# Antibody Fv design against an archaeal DUF2110 family protein

Target sequence: MTSNQYVAIAWEGSREESLPLQAILRTEGYVFTVEENEDFISIEVQIENESIRQLRDDVDALLVHFSSLED

Starting Fv, with VH and VL each numbered sequentially: VH: EVQLVQSGAEVKKPGASVKVSCKASGYTFSPDFFYWVRQAPGQGLEWIGEIFPQGGITNFNEKFKSRATLTVDTSTSTAYLELSSLRSEDTAVYYCARGVGMKYWGQGTLVTVSS VL: DIQMTQSPSSLSASVGDRVTITCKASQNIGSYLAWFQQKPGKAPKGLIYSASTLHSGVPSRFSGSGSGTDFTLTISSLQPEDFATYYCQQSDSDPLTFGQGTKVEIK

Backbone model:
Amino acid sequence: MTSNQYVAIAWEGSREESLPLQAILRTEGYVFTVEENEDFISIEVQIENESIRQLRDDVDALLVHFSSLED
Amino acid sequence: EVQLVQSGAEVKKPGASVKVSCKASGYTFSPDFFYWVRQAPGQGLEWIGEIFPQGGITNFNEKFKSRATLTVDTSTSTAYLELSSLRSEDTAVYYCARGVGMKYWGQGTLVTVSS
Amino acid sequence: DIQMTQSPSSLSASVGDRVTITCKASQNIGSYLAWFQQKPGKAPKGLIYSASTLHSGVPSRFSGSGSGTDFTLTISSLQPEDFATYYCQQSDSDPLTFGQGTKVEIK
Repeated sequence: MTSNQYVAIAWEGSREESLPLQAILRTEGYVFTVEENEDFISIEVQIENESIRQLRDDVDALLVHFSSLED
Repeated sequence: EVQLVQSGAEVKKPGASVKVSCKASGYTFSPDFFYWVRQAPGQGLEWIGEIFPQGGITNFNEKFKSRATLTVDTSTSTAYLELSSLRSEDTAVYYCARGVGMKYWGQGTLVTVSS
Repeated sequence: DIQMTQSPSSLSASVGDRVTITCKASQNIGSYLAWFQQKPGKAPKGLIYSASTLHSGVPSRFSGSGSGTDFTLTISSLQPEDFATYYCQQSDSDPLTFGQGTKVEIK
């Protein structure tokens, strides 16, 4: 059995909005996928960690990045 | 804007169960943890547990683990706390919360347990 | 469980005063500490996360400091709307635990 817990966080938006997010995700080393649709970009970020505390921290860090792009 | 809207107040007898709902709206992204916290009258805050909607990963305060059930209906963005074998000591306002550092809180659901 | 002890339990202060509330953890929690404000009859509201980071929309008169076991919430110039109970909360170890609260009353 694996020792890690796994969550996925989804983001959708325009290509223009997605570019700075994708750059942050690469720089910070997140595992993510990008799917381009007719009118929007879908991004799914995969977060894996051994402990629930670290998982909360990783999720919160990602949400801060999402929030900064809305400003 | 992020909003958490909880179900209405409940009055229960000892030994019964209660199920509180928490509907999230206004997110541009999902999922995020749902946290549950309660506050007895005139008392401080007590963490009950949390659930991550996708995959159903749950984490409980051991005090509640045998009596509490957390679920999420992802199609409606609604989290549920069910607390069984209620006692008068369970009388409290029950809150859901979300976001970085529990930034966003529901309005609270008063559950009164009396004989 | 990590015990969070706040000081003082209550205080009275005048508008314009500098108010300091402390929170002590029973073990090192790094910077995994949040501060909340709760007004009577209302849900708590997040003020600060990661010990010192202010949530957006929170007035700049609020600040947090500390790491490890000793943490401080400061209100640099108390306003009438700051009458509330303040809680600290650690998220380093399960169960997540809150301080017992500090009630701030305006003279």

All structures and effects on binding described here are computational predictions, not measurements.

Round 1. Assuming the binder acquires VH F29L, the complex is predicted to be about as stable as before. In CDR-H1, Phe29 rests on target Leu63 and Phe66, whereas leucine lies against Trp11. VH Ile57 picks up target Tyr6, while VH Ser30 loses its backbone hydrogen bond with target Ala10. These exchanges seem to cancel, and the starting design remains the current lead.

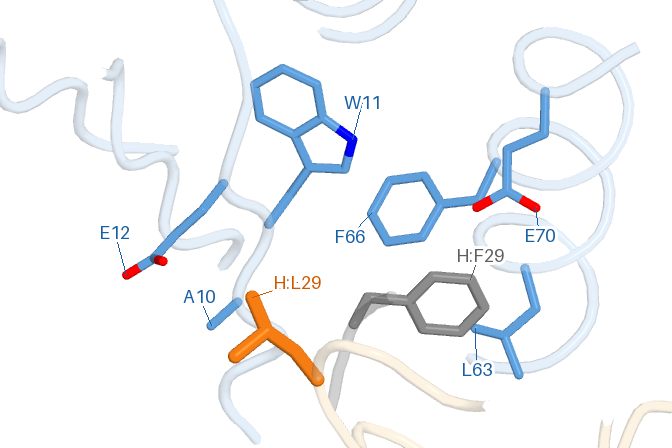
VH F29L, with the old side chain gray, the new one orange and target residues, including Trp11, Leu63 and Phe66, blue. Here and below, any dashes link polar atoms that lie close in one sampled model; the description keeps to bonds found in a majority of the models.

Round 2. If VH F52G and VL S91N, D92S and D94E are made together, the binder is predicted to bind far worse. No reliable pose emerges. Glycine removes the CDR-H2 ring that covers target Val7, and the CDR-L3 mutations alter residues facing target Arg53 and Arg56, including the salt-bridging VL Asp94. No single mutation can be blamed, and all are dropped.

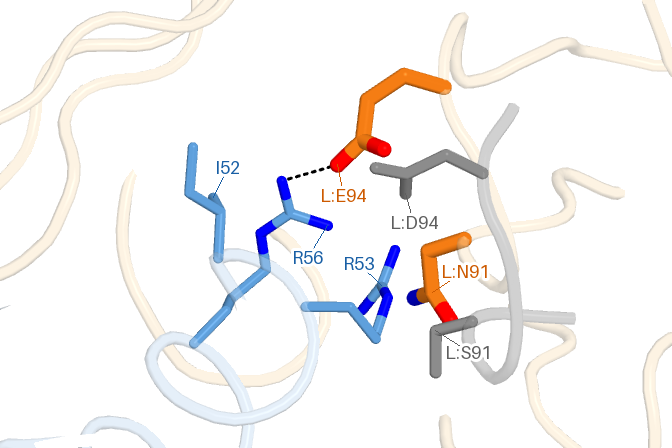
VL D94E and S91N beside target Ile52, Arg53 and Arg56.

Round 3. VH F29V improves predicted affinity. Valine keeps the contacts with target Leu63 and Phe66, so the benefit may come from a shift in the neighboring loop. VH Phe52 now reaches target Ile9 and Leu55, and VH Gln54 meets Val7, although VH Ile57 leaves Gln5. This variant becomes the current lead.

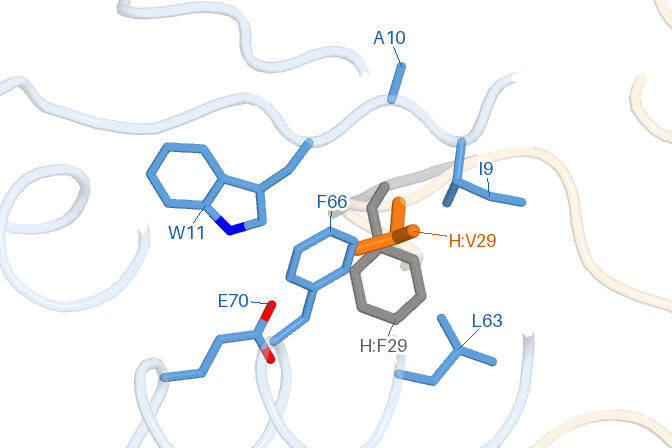
VH F29V with target Leu63, Phe66 and nearby residues.

Round 4. The VL S93T variant is expected to bind about as well as the current lead. Neither serine nor threonine at this CDR-L3 position holds a lasting contact with the target. VL Tyr32 stops packing against target Arg53, at no apparent cost. The lead is unchanged.

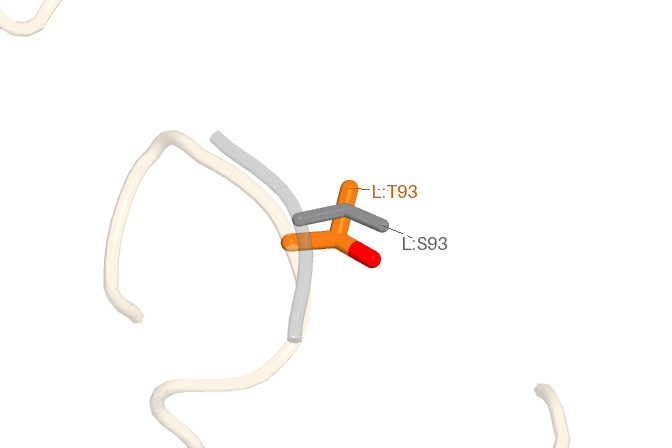
VL S93T, with no target residue close enough to be drawn.

Round 5. For VH P31F, the computed effect on binding is unfavorable. Proline in CDR-H1 sits on target Ile9, while phenylalanine settles on Ala10. VH Phe33, Phe52 and Gln54 lose their contacts with target Ile52, Leu55 and Val7, respectively. In this background the ring seems to disturb more hydrophobic packing than it adds, and proline stays.

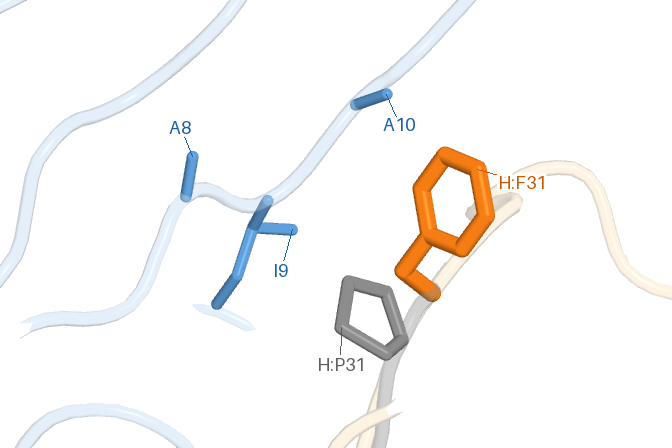
VH P31F beside target Ala8, Ile9 and Ala10.

Round 6. VH F52L combined with VL S56G, D92Y and L96Y is predicted to be binding-neutral. VH Leu52 keeps only target Leu55 from the phenylalanine's patch, and VL Gly56 gives up a glancing contact with target Asp71. VL Tyr92 replaces a salt bridge to target Arg53 with packing. Target Arg56 loses its salt bridge with VH Glu50 but gains hydrogen bonds from VL Tyr96 and the VL Ser91 backbone, which may compensate. The set is not kept.

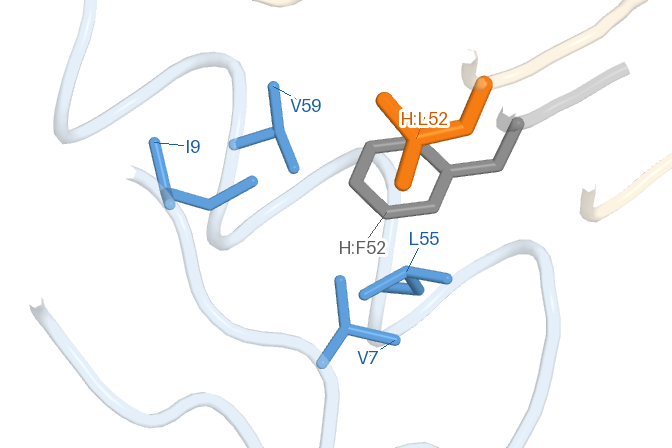
VH F52L with target Val7, Ile9, Leu55 and Val59.

Round 7. Assuming the binder acquires VH T28D, E50N and G99K plus VL Y32V, the modelled complex is far less stable. It has no dependable pose, so any explanation rests on the old contacts. VH T28D puts a negative charge where threonine bonds to target Glu70, and E50N removes a charge paired with Arg56. VH G99K adds bulk near target Asp60, while VL Y32V removes the ring and hydroxyl that engage Arg53 and Asp57. Any could contribute, and none is retained.

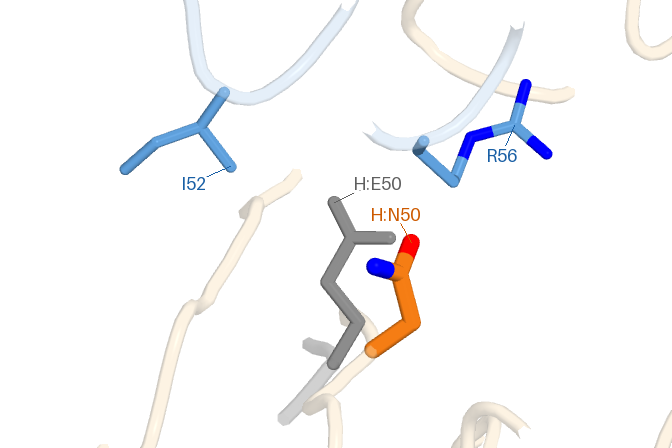
VH E50N near target Ile52 and Arg56.

Round 8. If VH G55S is made, predicted binding is far worse. The CDR-H2 glycine has no stable target contact, and serine only grazes target Tyr6 and Val7. VH Val29, Phe52 and Gln54 lose target Leu63, Leu55 and Val7, respectively, while VH Ser30 gains contacts with Ala10. These shifts hardly explain so large a drop, but the loop may need a backbone shape that favors glycine. Glycine stays.

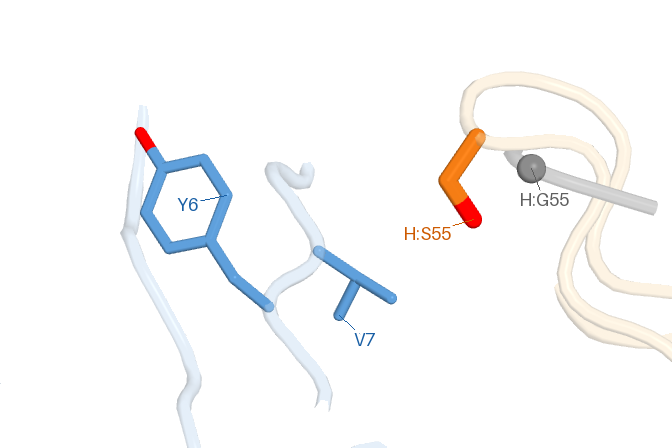
VH G55S beside target Tyr6 and Val7.

Round 9. VH F52R greatly weakens predicted affinity. Phe52 lies on a hydrophobic patch formed by target Val7, Ile9, Leu55 and Val59, and with arginine the binder finds no credible pose. Burying a charge among these side chains is probably too costly. The mutation is discarded.

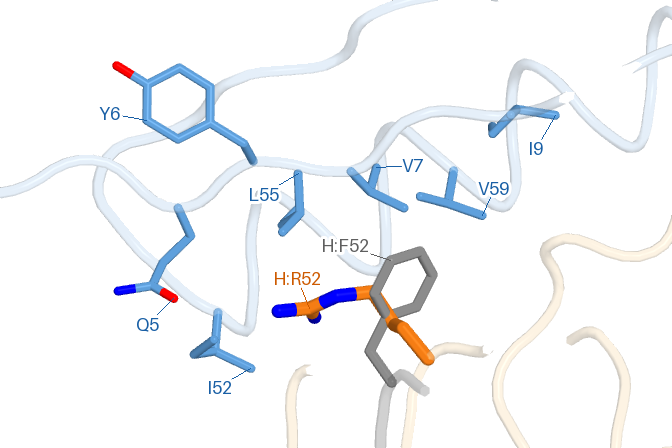
VH F52R with target Val7, Ile9, Leu55, Val59 and their neighbors.

Round 10. The VH S30T variant is expected to bind about as avidly as the current lead. Both residues form the same backbone-to-backbone hydrogen bond with Ala10 in a target strand, an interaction that does not need the extra methyl group. Serine is kept.

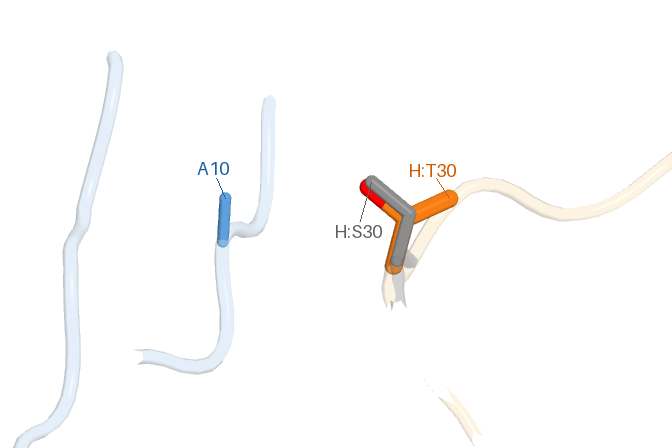
VH S30T next to target Ala10.

Round 11. For VH V29F and P31F together with VL S93T and P95S, the computational call is favorable. The restored VH Phe29 contacts target Leu63 and Phe66. VH Phe31 now spans target Ile9, Val59, Leu62, Leu63 and Phe66, although VH Ser30 loses its bond to Ala10. VL Ser95 makes no lasting contact, but the VL Ser91 and Thr93 backbones now bond to target Arg56. VL Asp94 exchanges its Arg56 salt bridge for contacts with target Ile52 and the Arg53 backbone.

Since P31F alone is unfavorable and S93T alone neutral, the gain seems to depend on context and cannot be assigned to one mutation. All four enter the current lead.

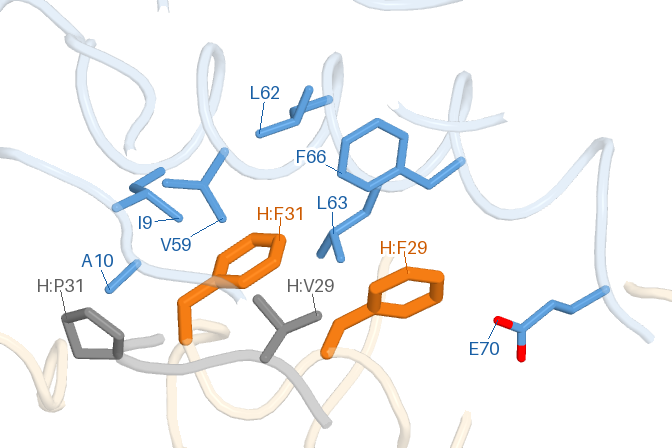
VH P31F and V29F with target Ile9, Val59, Leu62, Leu63 and Phe66.

Round 12. VH T28S and F52V with VL Y32F and L96V are a predicted loss for binding. VH Ser28 no longer holds target Glu70, and VH Val52 keeps only Val7 from its patch. VL Phe32 cannot hydrogen bond to target Asp57, and VL Val96 scarcely reaches Arg56. VH Phe31 also slips off target Val59 and Leu62. New backbone bonds to target Ala10 and Asp60 apparently do not offset these losses, and the lead stands.

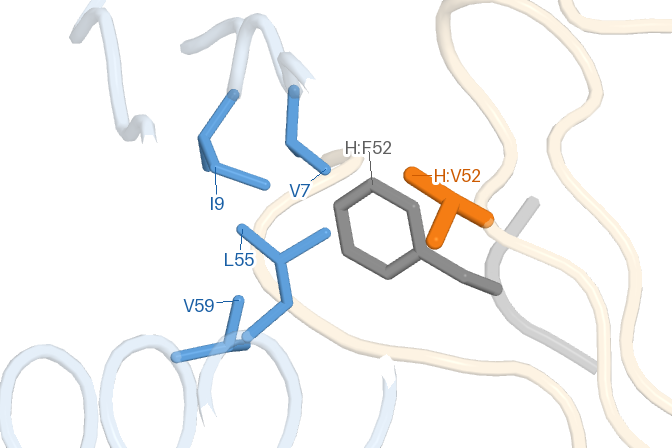
VH F52V with target Val7, Ile9, Leu55 and Val59.

Round 13. Assuming the binder acquires VH F29Y, the complex is expected to be as stable as before. Tyrosine preserves the packing on target Leu63 and Phe66 and adds hydrogen bonds to Glu70 and the Phe66 backbone. These may merely replace bonds to water. Phenylalanine stays.

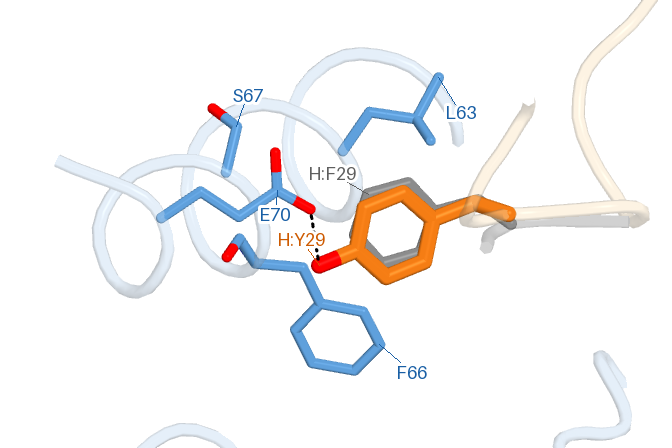
VH F29Y among target Leu63, Phe66, Ser67 and Glu70.

Round 14. If VH F52L is made, the binder is predicted to bind better. Leucine keeps target Leu55 and Val59 but releases Val7 and Ile9. VH Gln54 takes over target Ile9, and VH Phe29 moves from Leu63 to Trp11 and Leu21. A like-charge approach between VH Asp32 and target Asp60 also disappears. The smaller side chain may let the loops seat better around VH Phe31, which is absent from the neutral round 6 combination. This variant becomes the current lead.

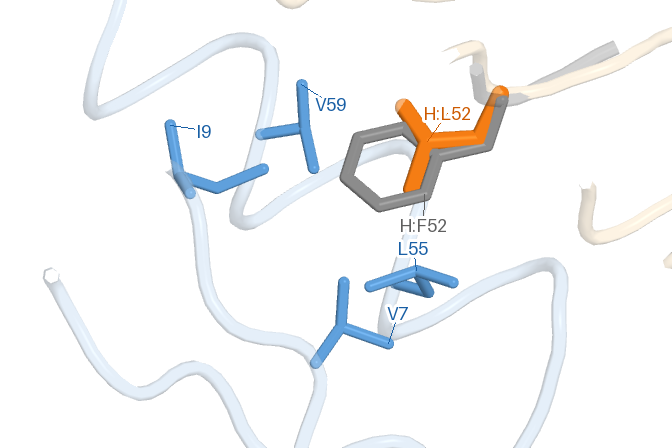
VH F52L with target Val7, Ile9, Leu55 and Val59.

Round 15. VH L52I weakens predicted affinity. Isoleucine touches target Val7 and Val59 but misses Leu55, which also loses its contact with VH Ile57. The two side chains are equal in size, so branching next to the backbone probably fits this patch less well. Leucine is retained.

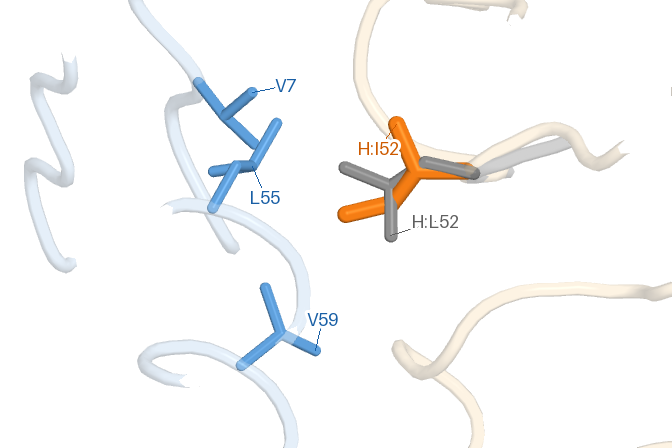
VH L52I with target Val7, Leu55 and Val59.

Round 16. The VL Y49S variant is expected to bind about as well as the current lead. This framework tyrosine only brushes target Val64, and serine makes no lasting contact. VH Phe33, Tyr35 and Gln54 lose packing on target Val59, Arg56 and Ile9, respectively, and the contacts do not show why this is tolerated. The lead is unchanged.

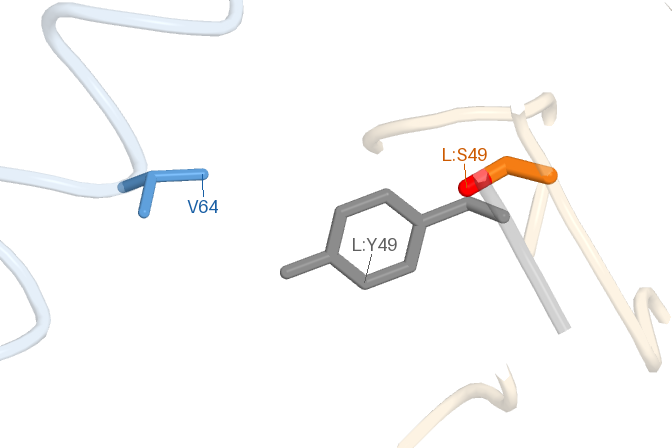
VL Y49S near target Val64.

Round 17. For VL Y32W, the computed effect on binding is neutral. Tryptophan in CDR-L1 packs against target Arg53 and Asp57 as tyrosine does, but lacks the hydrogen bond to Asp57. Its larger ring may make up the difference. Tyrosine stays.

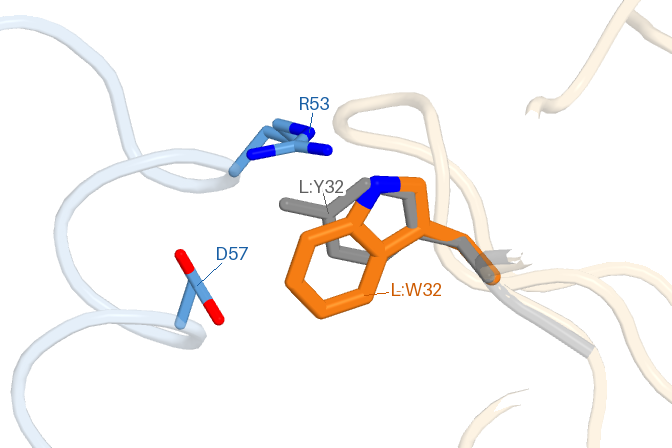
VL Y32W beside target Arg53 and Asp57.

The best design overall comes from round 14 and carries VH P31F and F52L with VL S93T and P95S. It is predicted to bind far better than the starting design, through a confidently modelled interface.

Final sequence: VH: EVQLVQSGAEVKKPGASVKVSCKASGYTFSFDFFYWVRQAPGQGLEWIGEILPQGGITNFNEKFKSRATLTVDTSTSTAYLELSSLRSEDTAVYYCARGVGMKYWGQGTLVTVSS VL: DIQMTQSPSSLSASVGDRVTITCKASQNIGSYLAWFQQKPGKAPKGLIYSASTLHSGVPSRFSGSGSGTDFTLTISSLQPEDFATYYCQQSDTDSLTFGQGTKVEIK

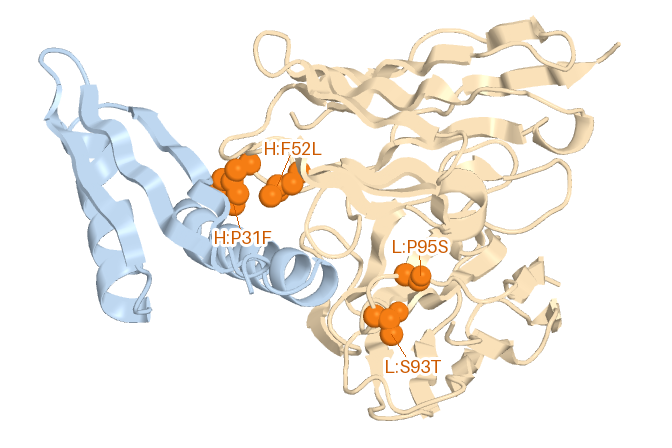
The final complex, with the target pale blue, the binder pale orange and side chains that differ from the start as orange spheres.

Against this target, the predictions favor hydrophobic VH side chains across the strand residues Val7, Ile9 and Trp11 and the helical face from Leu55 to Phe66. VH position 29 accepts several nonpolar or aromatic residues. Phenylalanine at VH 31 covers much of this surface, but is favored only alongside the other round 11 mutations. In that setting, VH 52 does best as leucine, with VH Phe33 and Ile57 packing nearby.

The target's charged residues are matched by polar partners. Target Arg56 pairs with VH Glu50 and the CDR-L3 backbone, Arg53 with VL Asp92, and Glu70 with VH Thr28. An aromatic ring at VL 32 lies against target Arg53 and Asp57.

The predictions argue against arginine or isoleucine at VH 52, serine in place of VH Gly55, and stripping several polar contacts at once. Extra hydrogen bonds from VH 29 bring no expected gain, and VH S30T and VL Y49S make little difference.